# Side-chain changes in a minibinder against a bacterial hemerythrin domain

The starting design is a 66-residue minibinder that lays two helices against its target, a bacterial hemerythrin HHE cation binding region.

Target: MDEQQGFAWDDRYLLGHSAMDDTHREFVALVDALLTVEADGLEAALADFARHAEAHFDQENRWMELDGFPARDCHVDEHNKVLASVREVQLELAEGNVQLVRELAVALMDWFPAHADYMDSALSTWLVKRSHGGRPLVFRRTGSKA

Starting design: QRALSPEERRARILGFLIDTAYNGEVIRAESGASAAEIAEAFGRLAEEGYPEFTVEEVLEYLRRRR

Co-folded model of the target and the binder:
């Protein structure tokens, strides 16, 4: 029987984009559930996590696509691979493999901080810049054309 | 037509997450760079047209900025 430990939110995960930070808090809470709920609750917990992850990644993917984010392809690819792992673990849980769900949760807990720091932070910065029109209010444009 | 062993199946299912988490830790530990600097490196390598990044490519980019 593996030791159960939780995954708690830490303010170091904040990126400064409120919608992304909110969905990241939910992500952490749902991974915590995969680590801590009893085995007979794992099917529901994994289904909840999968729905959240799909929605969260879809929202980020749409932001990247609509705004022309330069690192879109590698970021989307990482999201797709994570979702593929989740779906495979759902199939394994249906066959009784409770332990693989716990191992998924540990892997997600280990994966999330680097993904947030390296990929989501770049997207967060990009989105904030675009919401300000892409230029300082105090500068006059140089008058360049084309 | 050989069925995968349980360990081979685990590696196929979780290996990407495990490897990606490990690679992220290596980049942080080896570079000493801030999260913002590492995120910039990823963005710049993507703009250069790389379909995938290796840990070594990210570390090399970060070293050149020193």
């Amino acid at each position: 029987m593996d030791e159960q430990q939780g995954f708690a939110w830490d303010d170091r995960y904040l990126l400064g984009h409120s919608a992304m930070d909110d969905t990241h808090r939910e992500f952490v809470a749902l991974v915590d559930a995969l680590l801590t709920v009893e085995a007979d609750g794992l099917e529901a917990a994994l289904a909840d996590f999968a729905r959240h992850a799909e929605a969260h990644f879809d929202q980020e993917n749409r932001w990247m696509e609509l705004d022309g984010f330069p690192a879109r392809d590698c970021h989307v690819d990482e999201h797709n691979k994570v979702l593929a792992s989740v779906r495979e673990v759902q199939l394994e849980l249906a066959e009784g493999n409770v332990q693989l769900v716990r191992e998924l949760a540990v892997a997600l807990m280990d994966w999330f901080p680097a993904h947030a720091d390296y990929m989501d932070s770049a997207l967060s910065t990009w989105l904030v810049k675009r919401s300000h029109g892409g230029r300082p209010l105090v500068f006059r444009r140089t008058g360049s054309k084309a | 037509q050989r069925a995968l062993s349980p360990e081979e199946r685990r590696a196929r299912i979780l290996g990407f997450l495990i490897d990606t988490a490990y690679n992220g830790e290596v980049i942080r530990a080896e570079s000493g760079a801030s999260a913002a600097e590492i995120a910039e490196a990823f963005g710049r390598l993507a703009e250069e047209g790389y379909p995938e990044f290796t840990v070594e490519e990210v570390l090399e980019y970060l070293r050149r900025r020193r």

On binder helix 1, Arg9, Arg10 and Arg12 form salt bridges with target Glu92, Glu103 and Glu88, while Ile13, Leu14 and Leu17 cover a largely nonpolar strip running from Leu100 to Trp111. Helix 2 rests on target Tyr118 and the loop around Pro70. Below, residues numbered above 66 are always the target's, and the others the binder's.

All structures and binding effects here are model predictions, and experiments might show otherwise. Each variant is built on the incumbent, the best design so far, and compared with it.

## 1. L14Y/A39W

Predicted binding is far weaker with L14Y/A39W. The model cannot place this variant reliably, so its contacts are unknown. Leu14 lay against target Leu100 and Leu104, and Ala39 against Tyr118; either site may lack room for an aromatic ring.

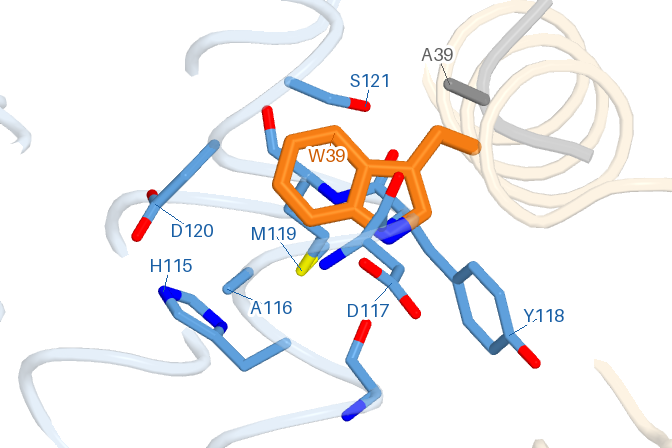
A39W overlaid on the earlier pose near target Tyr118 and Met119, with the old side chain gray, the new orange and target residues blue. Dashes in these pictures mark polar contacts in a single prediction; the discussion ignores those that don't recur across predictions.

## 2. R10N/A35G

R10N/A35G underperforms in silico. Short, neutral Asn10 still reaches target Leu100 but gives up the Glu103 salt bridge, and Gly35 only grazes Asp117. The binder shifts, parting Ile13 from Leu100.

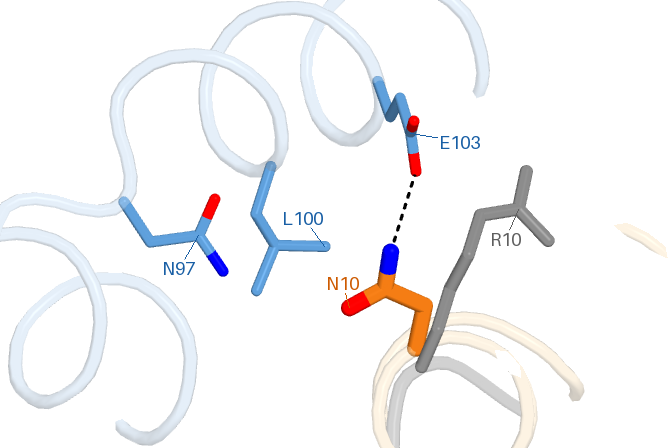
R10N beside target Leu100 and Glu103.

## 3. R10N/I38L

R10N/I38L also comes out behind in the prediction. Leu38 meets target Tyr118 as isoleucine did, but the Glu103 salt bridge disappears again. The shifted binder also loses the Ile13–Leu100 contact and Gly24's backbone hydrogen bond to Tyr118.

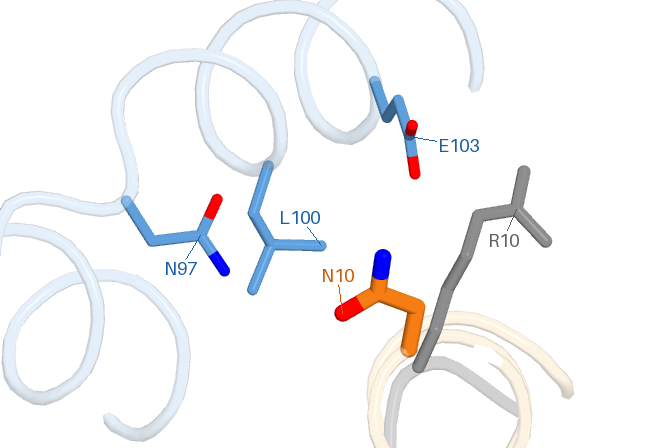
R10N with target Asn97, Leu100 and Glu103.

## 4. R10Q/A46Y

By the model, R10Q/A46Y is less likely to bind. The pose moves, and Tyr46 adds target Phe69 and Ala122 to alanine's contact with Ala71, while Gln10 forms no bridge to Glu103. The three variants that neutralize position 10 all fall behind, suggesting that its charge matters.

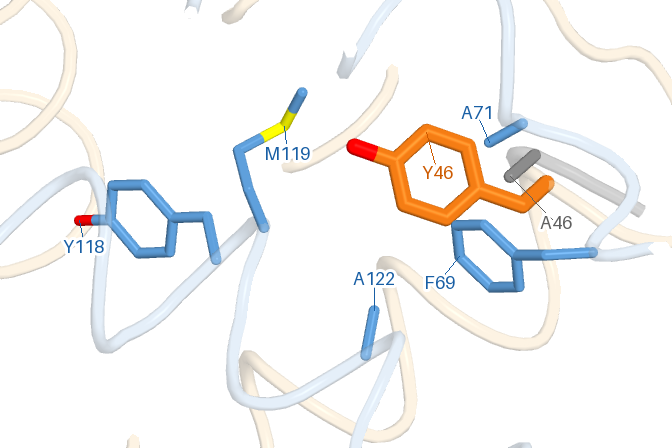
A46Y near target Phe69, Ala71 and Ala122, with the old binder overlaid on the new pose.

## 5. I13V/A21P

I13V/A21P is predicted to be very harmful, and no dependable pose emerges. Valine shortens a side chain that reached target Glu88, Glu92 and Leu100. Proline, lacking a backbone NH, may distort helix 1 where Ala21 met Asp110 and Trp111.

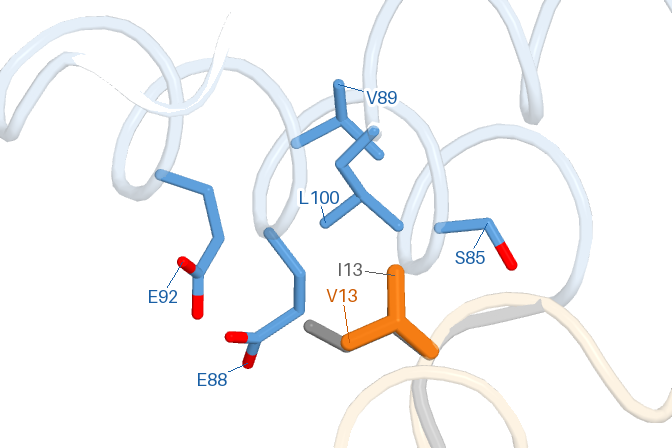
I13V among target Ser85, Glu88, Glu92 and Leu100.

## 6. G24K/G43V

G24K/G43V comes out far ahead in the prediction and becomes the incumbent. Gly24 offered only a backbone hydrogen bond to target Tyr118. Lys24 instead lays its carbon chain along Ala114 and Tyr118 and forms a salt bridge with Glu78, matching both the nonpolar surface and the nearby acid.

Val43 merely brushes the Phe69–Ala71 loop and Ala122, and the binder shifts, loosening Thr20 from Trp111. Lysine seems the likelier source of the gain, though neither change is tested alone.

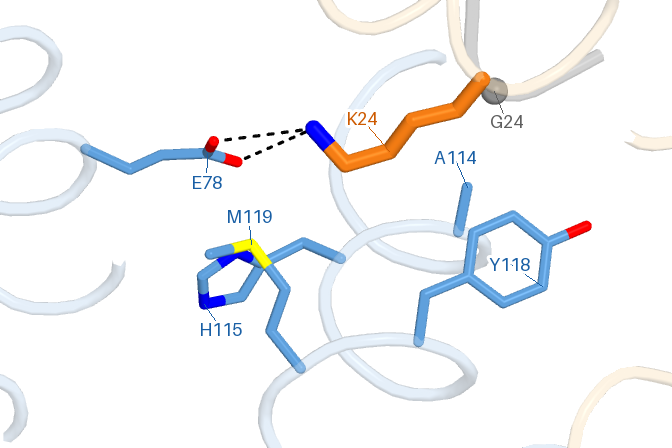
G24K among target Glu78, Ala114 and Tyr118.

## 7. F16W/A39T

With F16W/A39T, predicted binding is much weaker. Trp16 keeps phenylalanine's contacts with target Glu78 and Lys81, reaches Val82, and hydrogen-bonds to Ser85 and the Lys81 backbone. However, Thr39 trades Tyr118 for Ala122, and Ala35 leaves Asp117. A poorer seating of helix 2 may outweigh the new bonds.

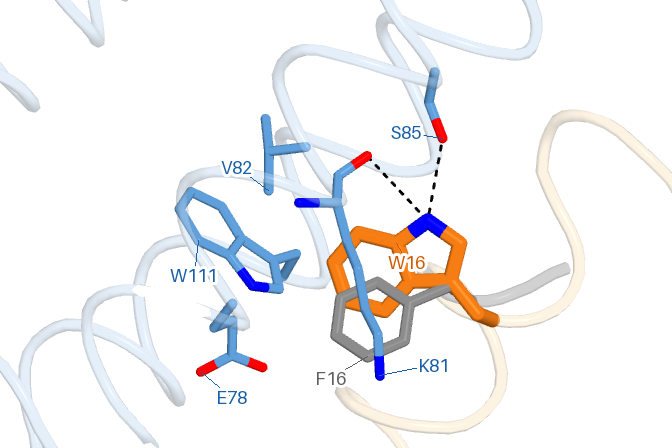
F16W beside target Glu78, Lys81, Val82 and Ser85.

## 8. A21S/A35F

A21S/A35F is predicted to be harmful. Polar Ser21 makes only faint contact with target Asp110 and Trp111, where alanine's methyl sat snugly, which may explain the loss. Phe35 finds the same partners as alanine, Asp117 and Tyr118, and Val43 settles against Ala71.

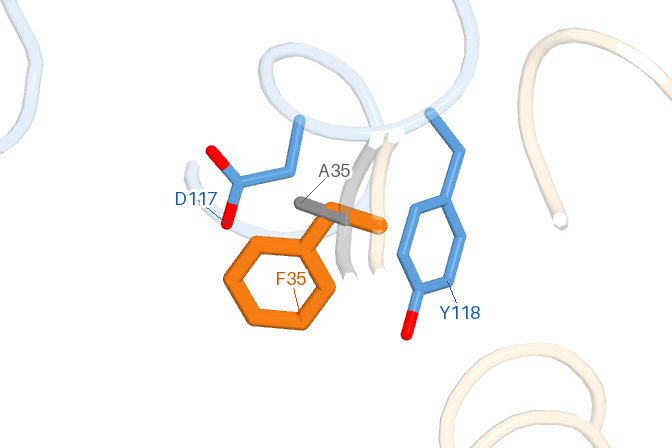
A35F next to target Asp117 and Tyr118.

## 9. F16S/L17Y

The model makes F16S/L17Y much less likely to bind. Ser16 keeps target Lys81 but loses Glu78. Tyr17 hydrogen-bonds to Ser85 yet abandons Leu108, part of leucine's hydrophobic seat. Although Ile18 gains Ala107, the Ile13–Leu100 and Ala21–Asp110 contacts go, suggesting that helix 1 fits less well.

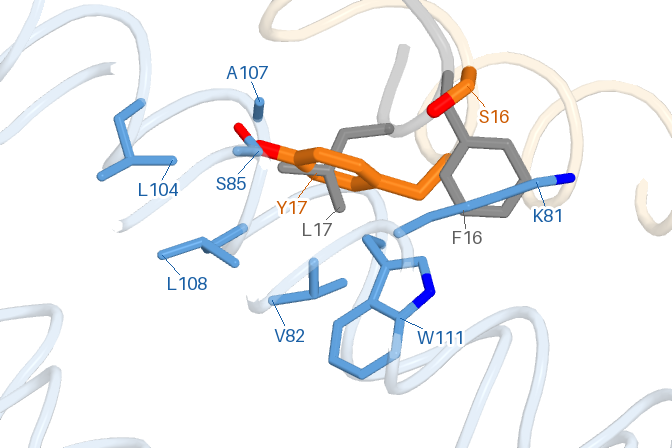
L17Y and F16S near target Lys81, Ser85, Leu108 and Trp111.

## 10. A35M/E47L

A35M/E47L underperforms by a wide margin in silico. Met35 keeps target Asp117 and Tyr118, and Leu47 keeps Pro70. With the partners unchanged, the contacts do not explain the drop.

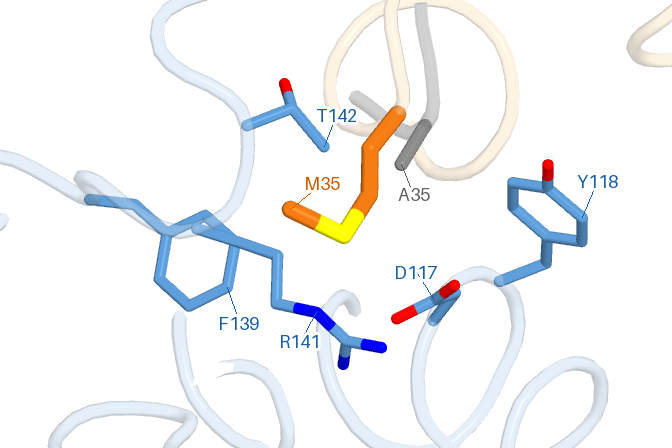
A35M beside target Asp117 and Tyr118.

## 11. T20W/F53I

T20W/F53I falls far behind in the prediction. Thr20 only skimmed target Glu78 and Trp111; Trp20 presses against both and hydrogen-bonds to Glu78. Ile53 retains phenylalanine's contact with Cys74. Meanwhile Ala21 loses Trp111 and Phe42 loses Met119, so the bulky indole may be wedging its neighbors away.

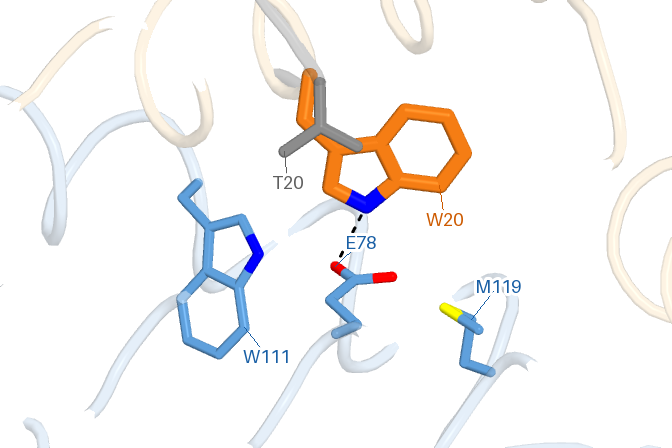
T20W near target Glu78, Trp111 and Met119.

## 12. R10K/E47D

R10K/E47D is predicted to be harmless but no improvement, so the incumbent stays. Both changes preserve charge. Lys10 lies against target Glu103 without arginine's salt bridge or Leu100 contact, Asp47 keeps Pro70, and Glu52 gains a bridge to Lys81. A positive charge near Glu103 may suffice, or the new bridge may compensate.

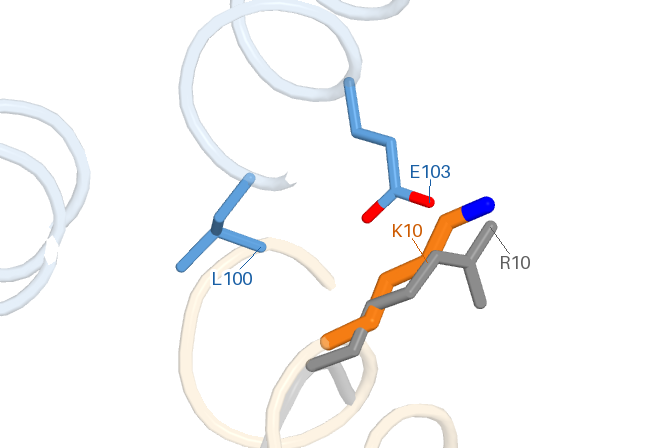
R10K beside target Leu100 and Glu103.

## 13. A39Y/A46Y

Predicted binding weakens sharply with A39Y/A46Y. Tyr39 spreads beyond target Tyr118 to Phe69, Met119 and Ala122 and hydrogen-bonds to the Ala71 backbone. Tyr46 moves from Ala71 to Asp73, Cys74 and Asp77. Arg28 gains a bridge to Asp117, but the Ala35–Tyr118, Phe42–Met119 and Glu47–Pro70 contacts vanish. The two rings probably displace helix 2.

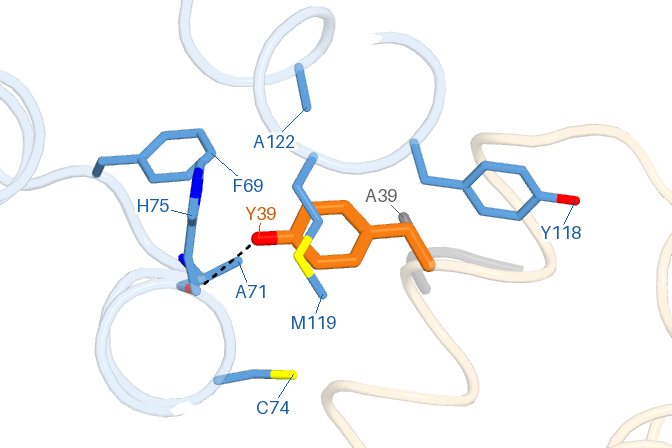
A39Y near target Phe69, Ala71, Tyr118 and Met119, with the old binder overlaid on the new pose.

## 14. I13K/R28V

I13K/R28V is far less likely to bind, by the model. Lys13 forms a salt bridge with target Glu92 but gives up isoleucine's packing and backbone hydrogen bond to Ser85. Arg9, Arg10 and Arg12 all lose their bridges, perhaps because another positive charge unsettles the cluster. Closer contact between Val28 and Tyr118, and a few gains elsewhere, do not offset this.

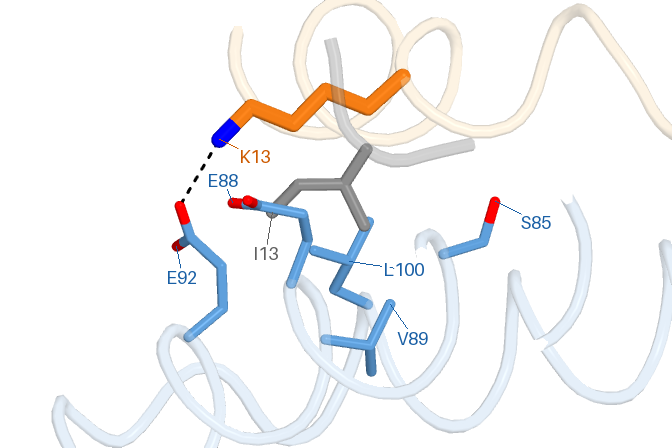
I13K among target Ser85, Glu88, Glu92 and Leu100.

## 15. K24Y/A35Y

K24Y/A35Y comes out behind in the prediction. Tyr24 covers target Ala114, His115 and Tyr118, but a hydrogen bond replaces the Glu78 salt bridge. Tyr35 adds no partners, while Thr20 regains Trp111. The lost charge pair is a plausible cause, although the second tyrosine could contribute.

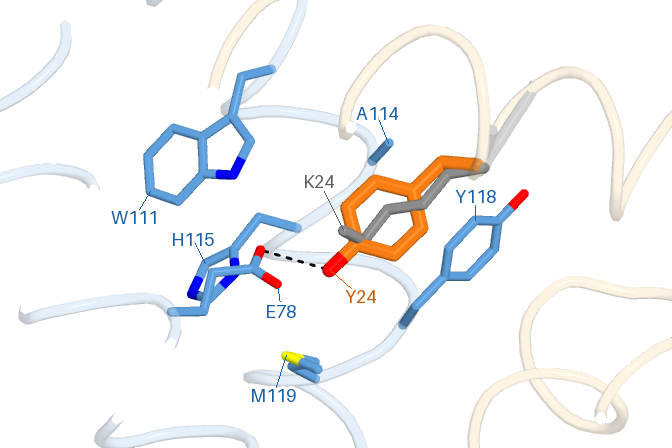
K24Y near target Glu78, Ala114, His115 and Tyr118.

## 16. K24R/E52F

K24R/E52F outperforms the incumbent in silico and replaces it. Arg24 preserves the bridge to target Glu78 and the contacts with Ala114 and Tyr118. Glu52 had no stable partner, whereas Phe52 lies across Asp73, Cys74 and Asp77, plausibly adding buried surface while removing a negative charge near two acids. Thr20 also regains Trp111 and Val43 meets Phe69. The two changes' shares cannot be separated.

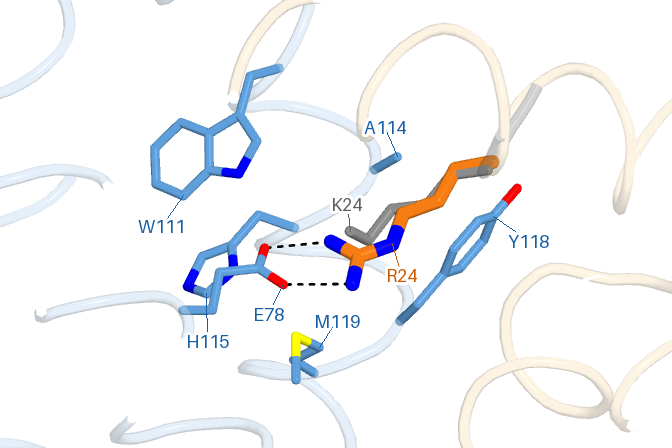
K24R among target Glu78, Ala114 and Tyr118.

## What the target favors

The best design carries G24R/G43V/E52F. Its modelled interface is confident, and its predicted binding is far stronger than the starting design's.

Final design: QRALSPEERRARILGFLIDTAYNREVIRAESGASAAEIAEAFVRLAEEGYPFFTVEEVLEYLRRRR

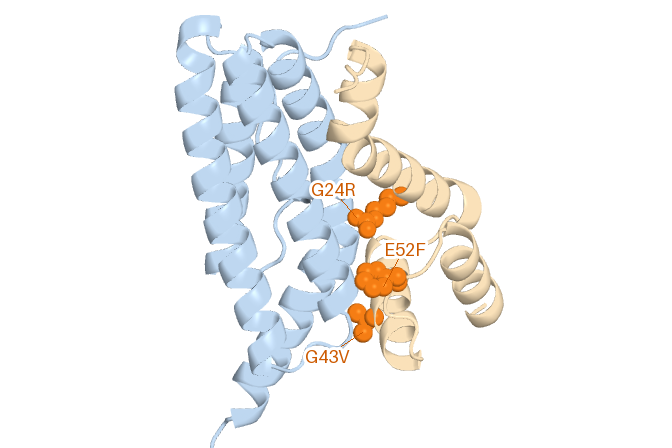
The whole final complex, with the target pale blue, the binder pale orange and side chains that differ from the start as orange spheres.

The predictions favor positive side chains facing the target's acids: binder positions 9, 10 and 12 opposite Glu92, Glu103 and Glu88, and lysine or arginine at 24, reaching past Tyr118 to Glu78. Aliphatic residues at 13, 14 and 17 suit the nonpolar strip. The best design keeps phenylalanine at 16 and 42, and places valine at 43 by Phe69 and phenylalanine at 52 and 53 by Cys74.

Small side chains appear to suit the close approaches: threonine at 20 and alanine at 21, 35, 39 and 46. The predictions argue against bulky rings at these sites, proline within helix 1, a charge at 13, and neutral residues at 10 or 24, although every such inference rests on paired changes. New contacts often accompany weaker predicted binding when established ones are lost.